# Minibinder substitutions against a Serratia NIPSNAP family protein

The target is a NIPSNAP family protein from Serratia.

Target sequence: MTQVVEILQYRLKAGSGERFHTIMQEHSVPLHNQAGLVVLEYGLSLHASDAYYLMRLFDGVDEMEQVLHHFYHSSAWRAGPRAEIVALIEESHRVVLPYKNGTLPLVD

Starting binder: SISFPPEDYYLTREAEKLSDEEVRAMSEEEIYRLVVEEKNYSIIAALIKSGRLDLARRVLDRAGSGEETDYLKEIVEIYKAKQ

Structure prediction before any mutation:
Amino acid sequence: MTQVVEILQYRLKAGSGERFHTIMQEHSVPLHNQAGLVVLEYGLSLHASDAYYLMRLFDGVDEMEQVLHHFYHSSAWRAGPRAEIVALIEESHRVVLPYKNGTLPLVD
Amino acid sequence: SISFPPEDYYLTREAEKLSDEEVRAMSEEEIYRLVVEEKNYSIIAALIKSGRLDLARRVLDRAGSGEETDYLKEIVEIYKAKQ
């Protein structure tokens, strides 16, 4: 199975970037790790103060969909950071790419 | 319409099973029947995506308690509070 990387770009509620990052660091990413999901990178995007990214690794598209479904239906997520995370994300975009051994698609 | 955050990609897939035209053509009574009797939760995802949150909640309330219905009620309330 070819591994895939999911890359998410969020546009956040104006002024919420720092708060959202705190939630990611203190709640969301720890819950991912506890559930066995692999978070490659996450953080505020350099191009705008309320733009955010999240990169996660999976063992294929079908495994990604199955694992994420179980994760987001889990009581830990639903009773934890879900409500505030969903409230702060105004827009979300997703791309799923073949994982190329430790590198993202090259530019140039 | 509402863009689903990545934590709810299940909702994205379910909403894509129905066209916006199909959902808009359904009467509320047909929606109630399909969700309550046939457990067609793709309709709920489509209602949420189109911003019809009050209807989605009313239909879920009639469907009663259940693992998926409770999950979806929670999502609807989050989006309602966000408006």

Every structure and binding outcome here is computed, and none comes from experiment.

## Helix 6 and the binder's N-terminal loop

Binding under Y71G/I78Q is predicted to be severely impaired relative to the starting design, the initial reference. In helix 6, binder Tyr71 lies against target His73 and Arg78, and Ile78 against target Arg82, Ala83 and Val86. The variant cannot be placed reliably. Glycine removes a ring and destabilizes helices, while glutamine brings polarity to a nonpolar contact, so either could be responsible.

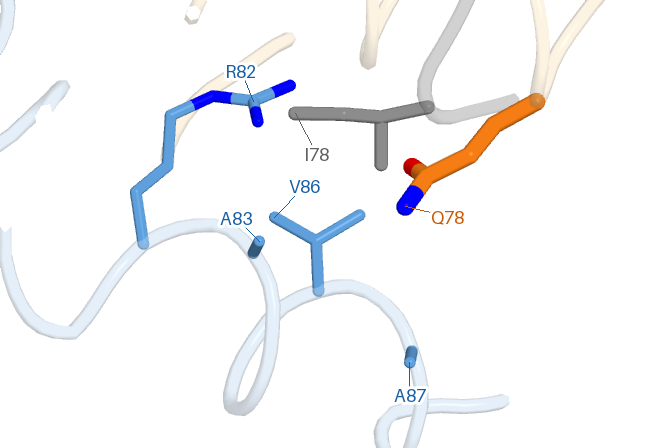
I78Q near target Arg82, Ala83, Val86 and Ala87, with the old side chain gray, the new one orange and target residues blue. The close-ups each come from a single predicted structure, whose polar contacts are dashed; a bond that most other predictions lack is treated as absent in the text.

Introduced into the binder, Y32R/I78L gives an improved predicted affinity and becomes the reference. Binder position 32, in helix 3, has no persistent target contact as either residue. Leu78 meets the same target Arg82, Ala83 and Val86 as isoleucine did. Leucine's greater helix propensity may help, but neither substitution is isolated.

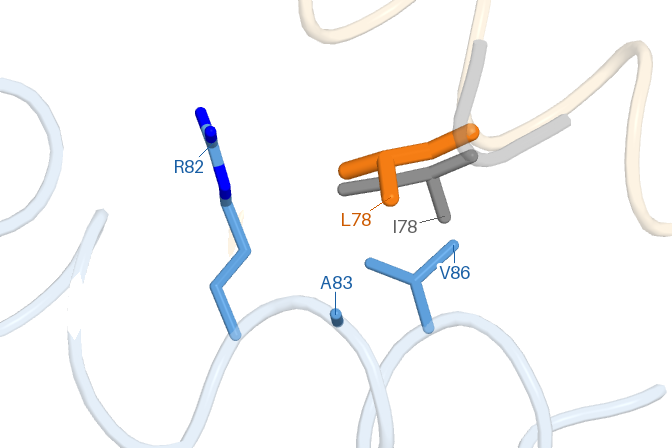
I78L beside target Arg82, Ala83 and Val86.

With E7A, the binder is expected to hold the target far less firmly. Glu7, in the binder's N-terminal loop, rests against target Tyr72 and Trp77, and the alanine variant has no dependable bound arrangement. A methyl group is probably too short to cover these rings.

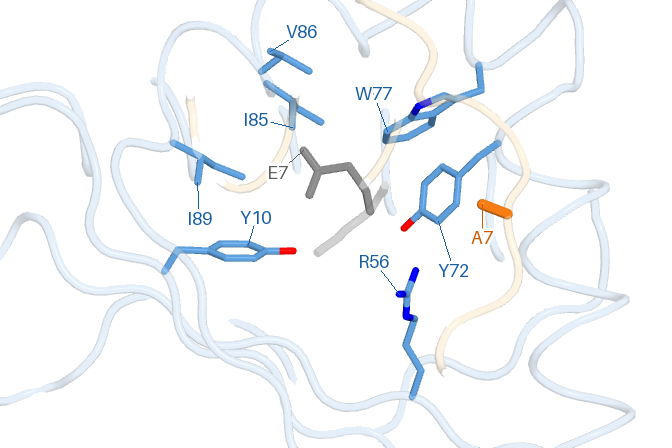
E7A overlaid on the reference pose, near target Tyr72, Trp77 and Ile85.

The binder is next changed by E7Q/Y9M, and the predicted consequence is impairment. Gln7 retains target Tyr72 but loses Trp77. In helix 1, Met9 keeps the tyrosine's contact with target Arg94 and trades Glu65 for Leu8, while binder Arg13 also stops lying against Glu65. Losses in either region could account for the decline.

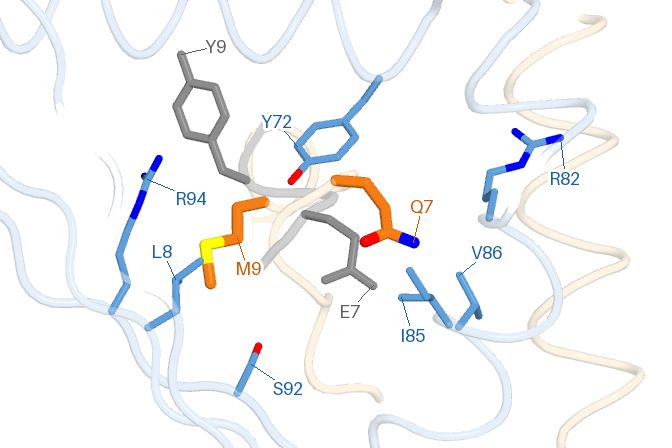
E7Q/Y9M with target Leu8, Tyr72 and Arg94.

Modelled binding under K82W is greatly impaired. Binder Lys82, in helix 6, hydrogen-bonds to the backbone of target Val86 and Ile89 and touches Val86 and Ala87. No reliable complex emerges with tryptophan, whose rigid ring presumably cannot reach those backbone carbonyls as a flexible amine does.

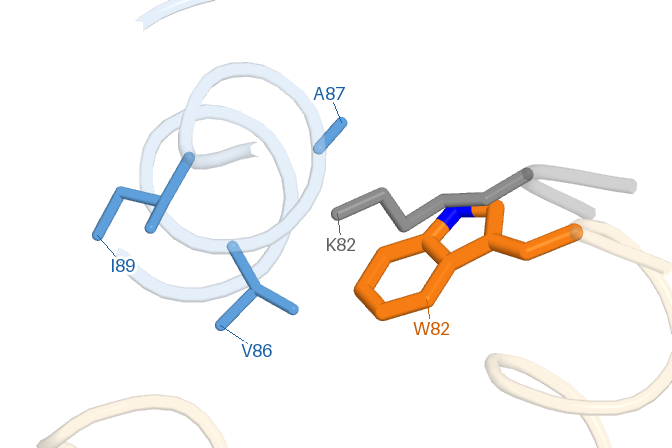
K82W near target Val86, Ala87 and Ile89.

P6D gives a compromised predicted affinity. The binder's loop proline touches target Leu8 and Tyr10. Aspartate instead hydrogen-bonds to target Tyr10, bonds through its backbone to Tyr72, and contacts Tyr72 and Trp77. Elsewhere, binder Glu68 settles against target His73, and Lys82 leaves target Ala87. The new bonds may not repay the cost of loosening the loop and burying a charge among aromatic rings.

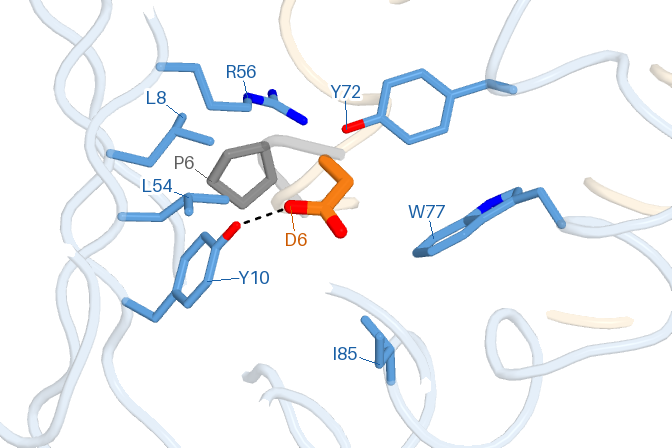
P6D among target Leu8, Tyr10, Tyr72 and Trp77.

## Contacts from helices 1 and 6

With Y10F/K82R, the binder holds the target less firmly in the model. Binder Tyr10, in helix 1, spans target His69 and His73, whereas phenylalanine reaches only His69. Arg82 in the binder still touches target Val86 and Ala87 and bonds to the Ile89 backbone, but loses the bond to Val86. Both conservative substitutions shed contacts, and their effects cannot be separated.

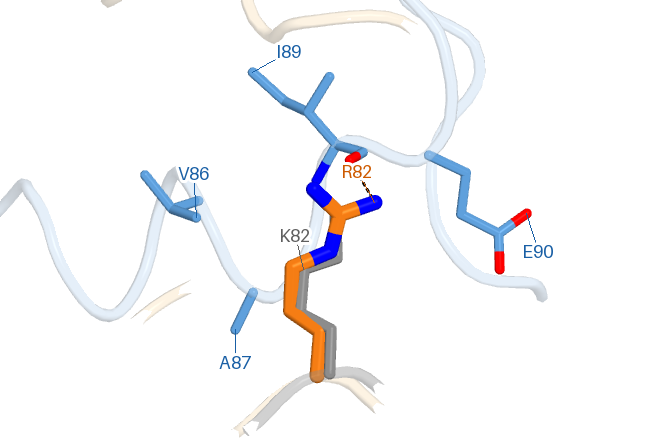
K82R beside target Val86, Ala87 and Ile89.

What follows from Y71W/I75H is a large predicted impairment. Binder Tyr71 sits against target His73 and Arg78, while Ile75, a helical turn away, only grazes target Arg82. The variant's position on the target is uncertain. The larger indole may fit poorly, or histidine may disturb the helix face.

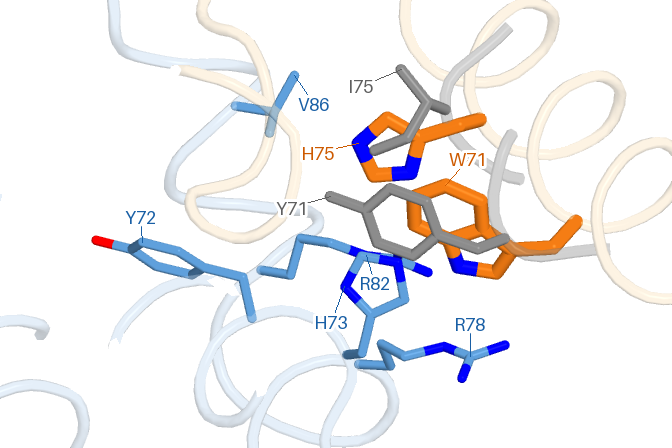
Y71W/I75H overlaid on the reference pose, near target His73, Arg78 and Arg82.

Binding under Y9E/Y79L is computed to be much weaker. Binder Tyr9 contacts target Glu65 and Arg94, and Tyr79, in helix 6, contacts target Val86. The variant yields no trustworthy complex. Both substitutions remove an aromatic surface, and Glu9 could also be repelled by target Glu65.

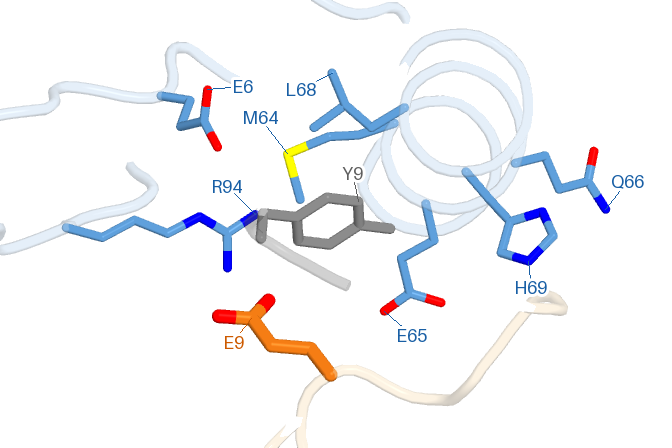
Y9E overlaid on the reference pose, near target Glu65 and Arg94.

E74K/I75H gives a severely compromised predicted affinity. Binder Glu74, in helix 6, forms salt bridges with target Arg78 and Arg82, while Ile75 is peripheral. No convincing binding mode remains. Placing lysine opposite these arginines is a plausible cause, although I75H also features in the preceding Y71W variant and may contribute.

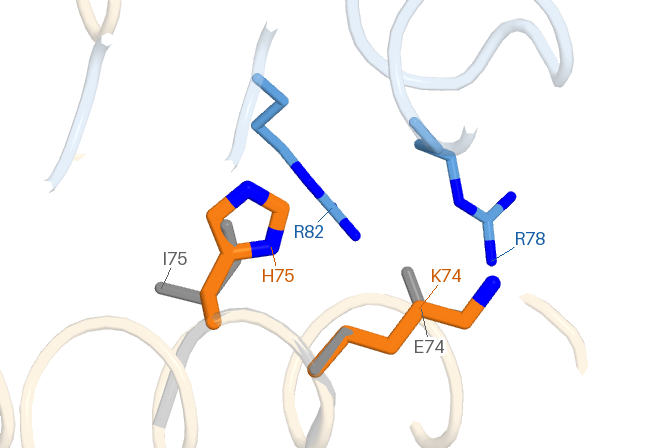
E74K/I75H overlaid on the reference pose, facing target Arg78 and Arg82.

With K82V, the binder is expected to hold the target less firmly. Valine touches only target Ala87, giving up the lysine's contact with Val86 and its hydrogen bonds to the Val86 and Ile89 backbone. This single substitution suggests that the site needs both reach and a hydrogen-bond donor.

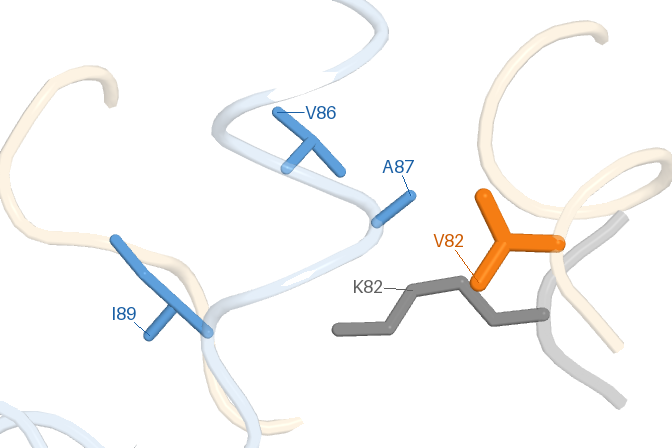
K82V near target Val86, Ala87 and Ile89.

## The surface from target Tyr72 to Ile89

The binder is changed by P5L, and predicted binding is enhanced, so the substitution joins Y32R/I78L in the reference. Binder Pro5 lies against target Val86 and Ile89, yet leucine makes no consistent target contact in this model. Binder Pro6 also loses target Tyr10. The contacts do not explain the gain, though the loop may benefit from greater backbone freedom here.

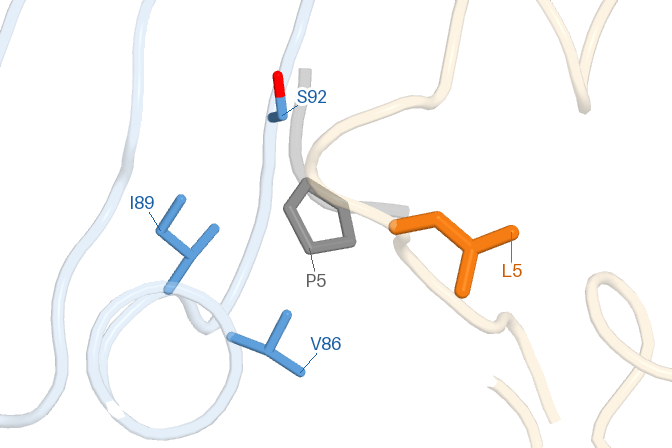
P5L near target Val86, Ile89 and Ser92.

Predicted binding under Y71Q is strongly impaired. With the binder's ring removed from target His73 and Arg78, the complex is no longer modelled with confidence. This step isolates position 71 and suggests that glutamine cannot replace the flat surface that tyrosine offers to histidine and arginine.

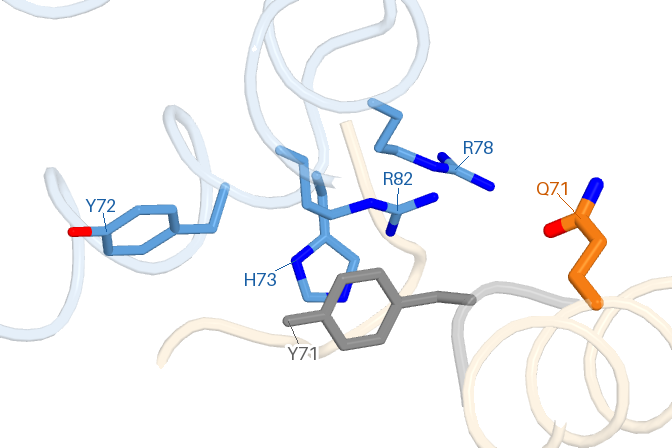
Y71Q overlaid on the reference pose, near target His73 and Arg78.

L78F/K82E gives a far lower computed affinity. Binder Leu78 contacts target Arg82, Ala83 and Val86, but phenylalanine only brushes Val86. Glu82 has no lasting target contact, consistent with a carboxylate's inability to donate hydrogen bonds to backbone carbonyls.

The binder also shifts. Its Phe4 gains a backbone hydrogen bond to target Ser92, and Leu5 and Pro6 reach target Ile89 and Leu8, respectively. Meanwhile, binder Tyr9 leaves target Met64 and Glu65, and Glu68 loses its bond to target His73. Either substitution could drive the displacement.

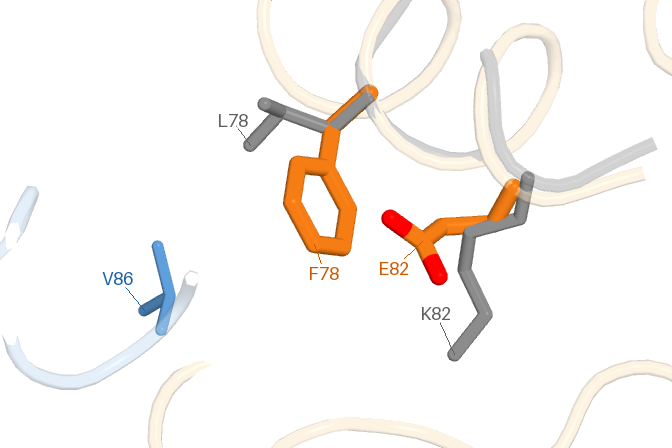
L78F/K82E near target Val86, with the earlier binder overlaid on the new pose.

With E7F, the modelled binder holds the target less firmly. In the current reference, binder Glu7 touches target Tyr72 and hydrogen-bonds to Trp77. Phenylalanine covers more surface, meeting target Tyr72, Trp77, Ile85 and Val86, but cannot form that bond. The extra nonpolar contact apparently does not compensate for losing the carboxylate.

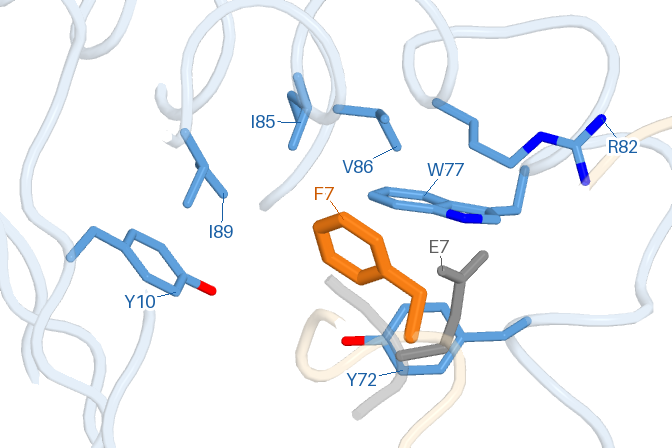
E7F among target Tyr72, Trp77, Ile85 and Val86.

What follows from E74M is a major predicted impairment. Methionine keeps a long side chain but cannot form the salt bridges that binder Glu74 makes with target Arg78 and Arg82, and no reliable placement is found. With Ile75 unchanged, the result points to the negative charge itself as important.

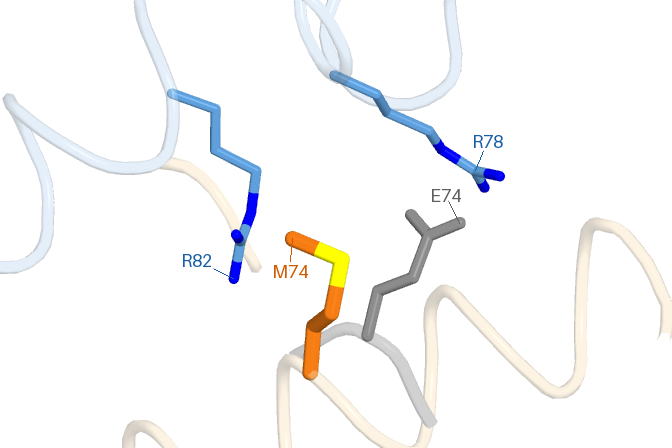
E74M overlaid on the reference pose, facing target Arg78 and Arg82.

## Binder loops in and around the interface

Binding under M26L is predicted to improve, and the substitution is carried into the reference. Neither residue at this binder loop position keeps contact with the target. Elsewhere, binder Phe4 gains target Val86, Lys82 adds a hydrogen bond to the target Ala87 backbone, and Tyr9 loses target Met64. The effect is presumably indirect, perhaps through the binder's own fold.

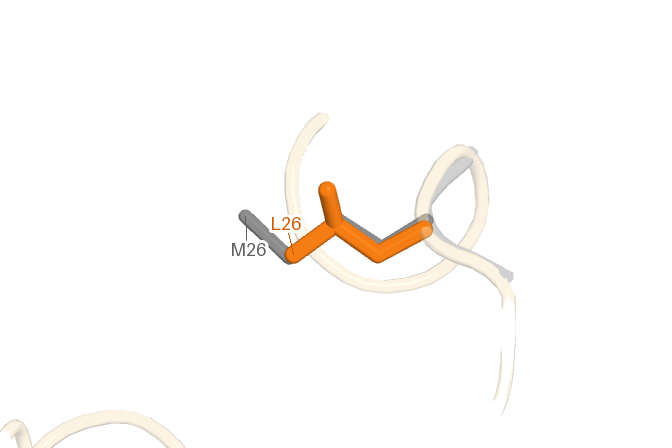
M26L with the earlier binder overlaid on the new pose and no target residue near enough to draw.

E7S gives a greatly compromised predicted affinity. Serine keeps the target Tyr72 contact of binder Glu7, but the surrounding loop rearranges. Binder Leu5 gains target Ile89, and Pro6 gains target Leu8 and Ser92. However, binder Ser3 loses its backbone pairing with target Ser92, and Phe4 leaves target Val86 and Ile89. Together with E7A, this suggests that a short side chain at position 7 supports the loop poorly.

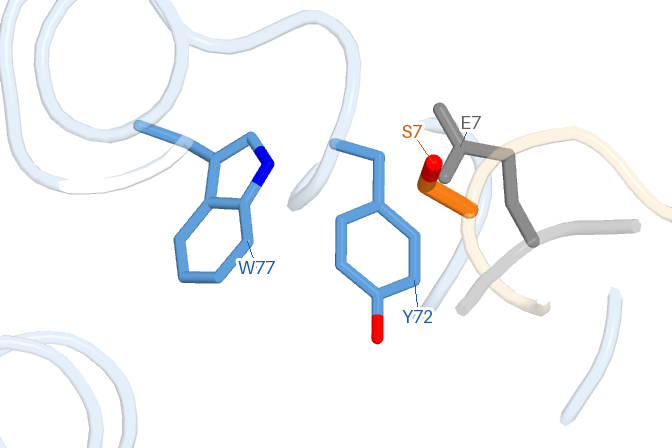
E7S near target Tyr72 and Trp77.

With F4I, the binder is expected to hold the target much less firmly. Phe4, in the binder's N-terminal loop, rests on target Val86 and Ile89, whereas isoleucine only skims these residues and Glu90. Binder Tyr9 gains contact with target Leu8 and hydrogen bonds to Ser92, including its backbone. These additions seem insufficient to replace the ring's cover of the hydrophobic patch.

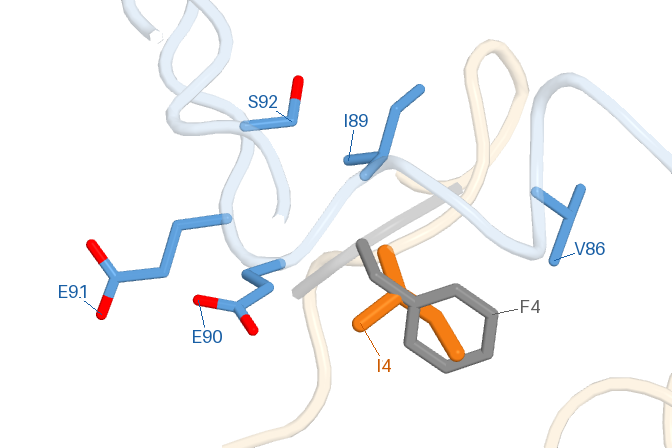
F4I near target Val86, Ile89 and Glu90.

## The complete interface

The best design combines P5L, M26L, Y32R and I78L. It has a confidently modelled interface and is predicted to bind far better than the starting design.

Final binder: SISFLPEDYYLTREAEKLSDEEVRALSEEEIRRLVVEEKNYSIIAALIKSGRLDLARRVLDRAGSGEETDYLKEIVELYKAKQ

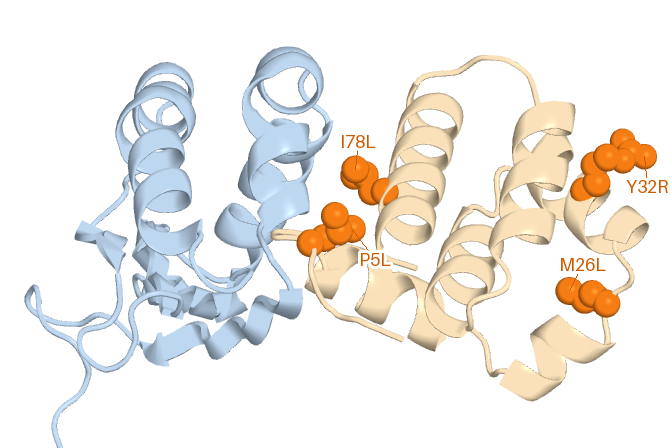
The final complex, with the target pale blue, the binder pale orange and side chains that differ from the start as orange spheres.

Along helix 6, the predictions favor tyrosine at binder position 71 against target His73 and Arg78, an acid at 74 paired with target Arg78 and Arg82, and lysine at 82 bonding to the backbone of target Val86, Ala87 and Ile89. An aliphatic residue at 78 suits target Arg82 and Val86, although leucine's advantage is seen only alongside Y32R.

In the N-terminal loop, they favor Phe4 over target Val86 and Ile89, Pro6 against target Tyr72, Trp77 and Ile89, and Glu7 beside target Tyr72. Leucine is preferred to proline at position 5 and touches target Val86 in the final model, while binder Ser3 pairs with the target Ser92 backbone. In helix 1, Tyr9 meets target Leu68 and Arg94, and Tyr10 meets target His69 and His73, but both tyrosines are varied only in combination. The Arg13 salt bridge to target Glu65 and the Glu68 bond to target His73 are not tested directly.

The predictions disfavor removing the charge at binder position 74, replacing Tyr71 or Lys82, shortening residue 7, placing an acid at 6, or exchanging the ring at 4 for isoleucine. Additional contacts alone, as with P6D and E7F, do not ensure stronger predicted binding.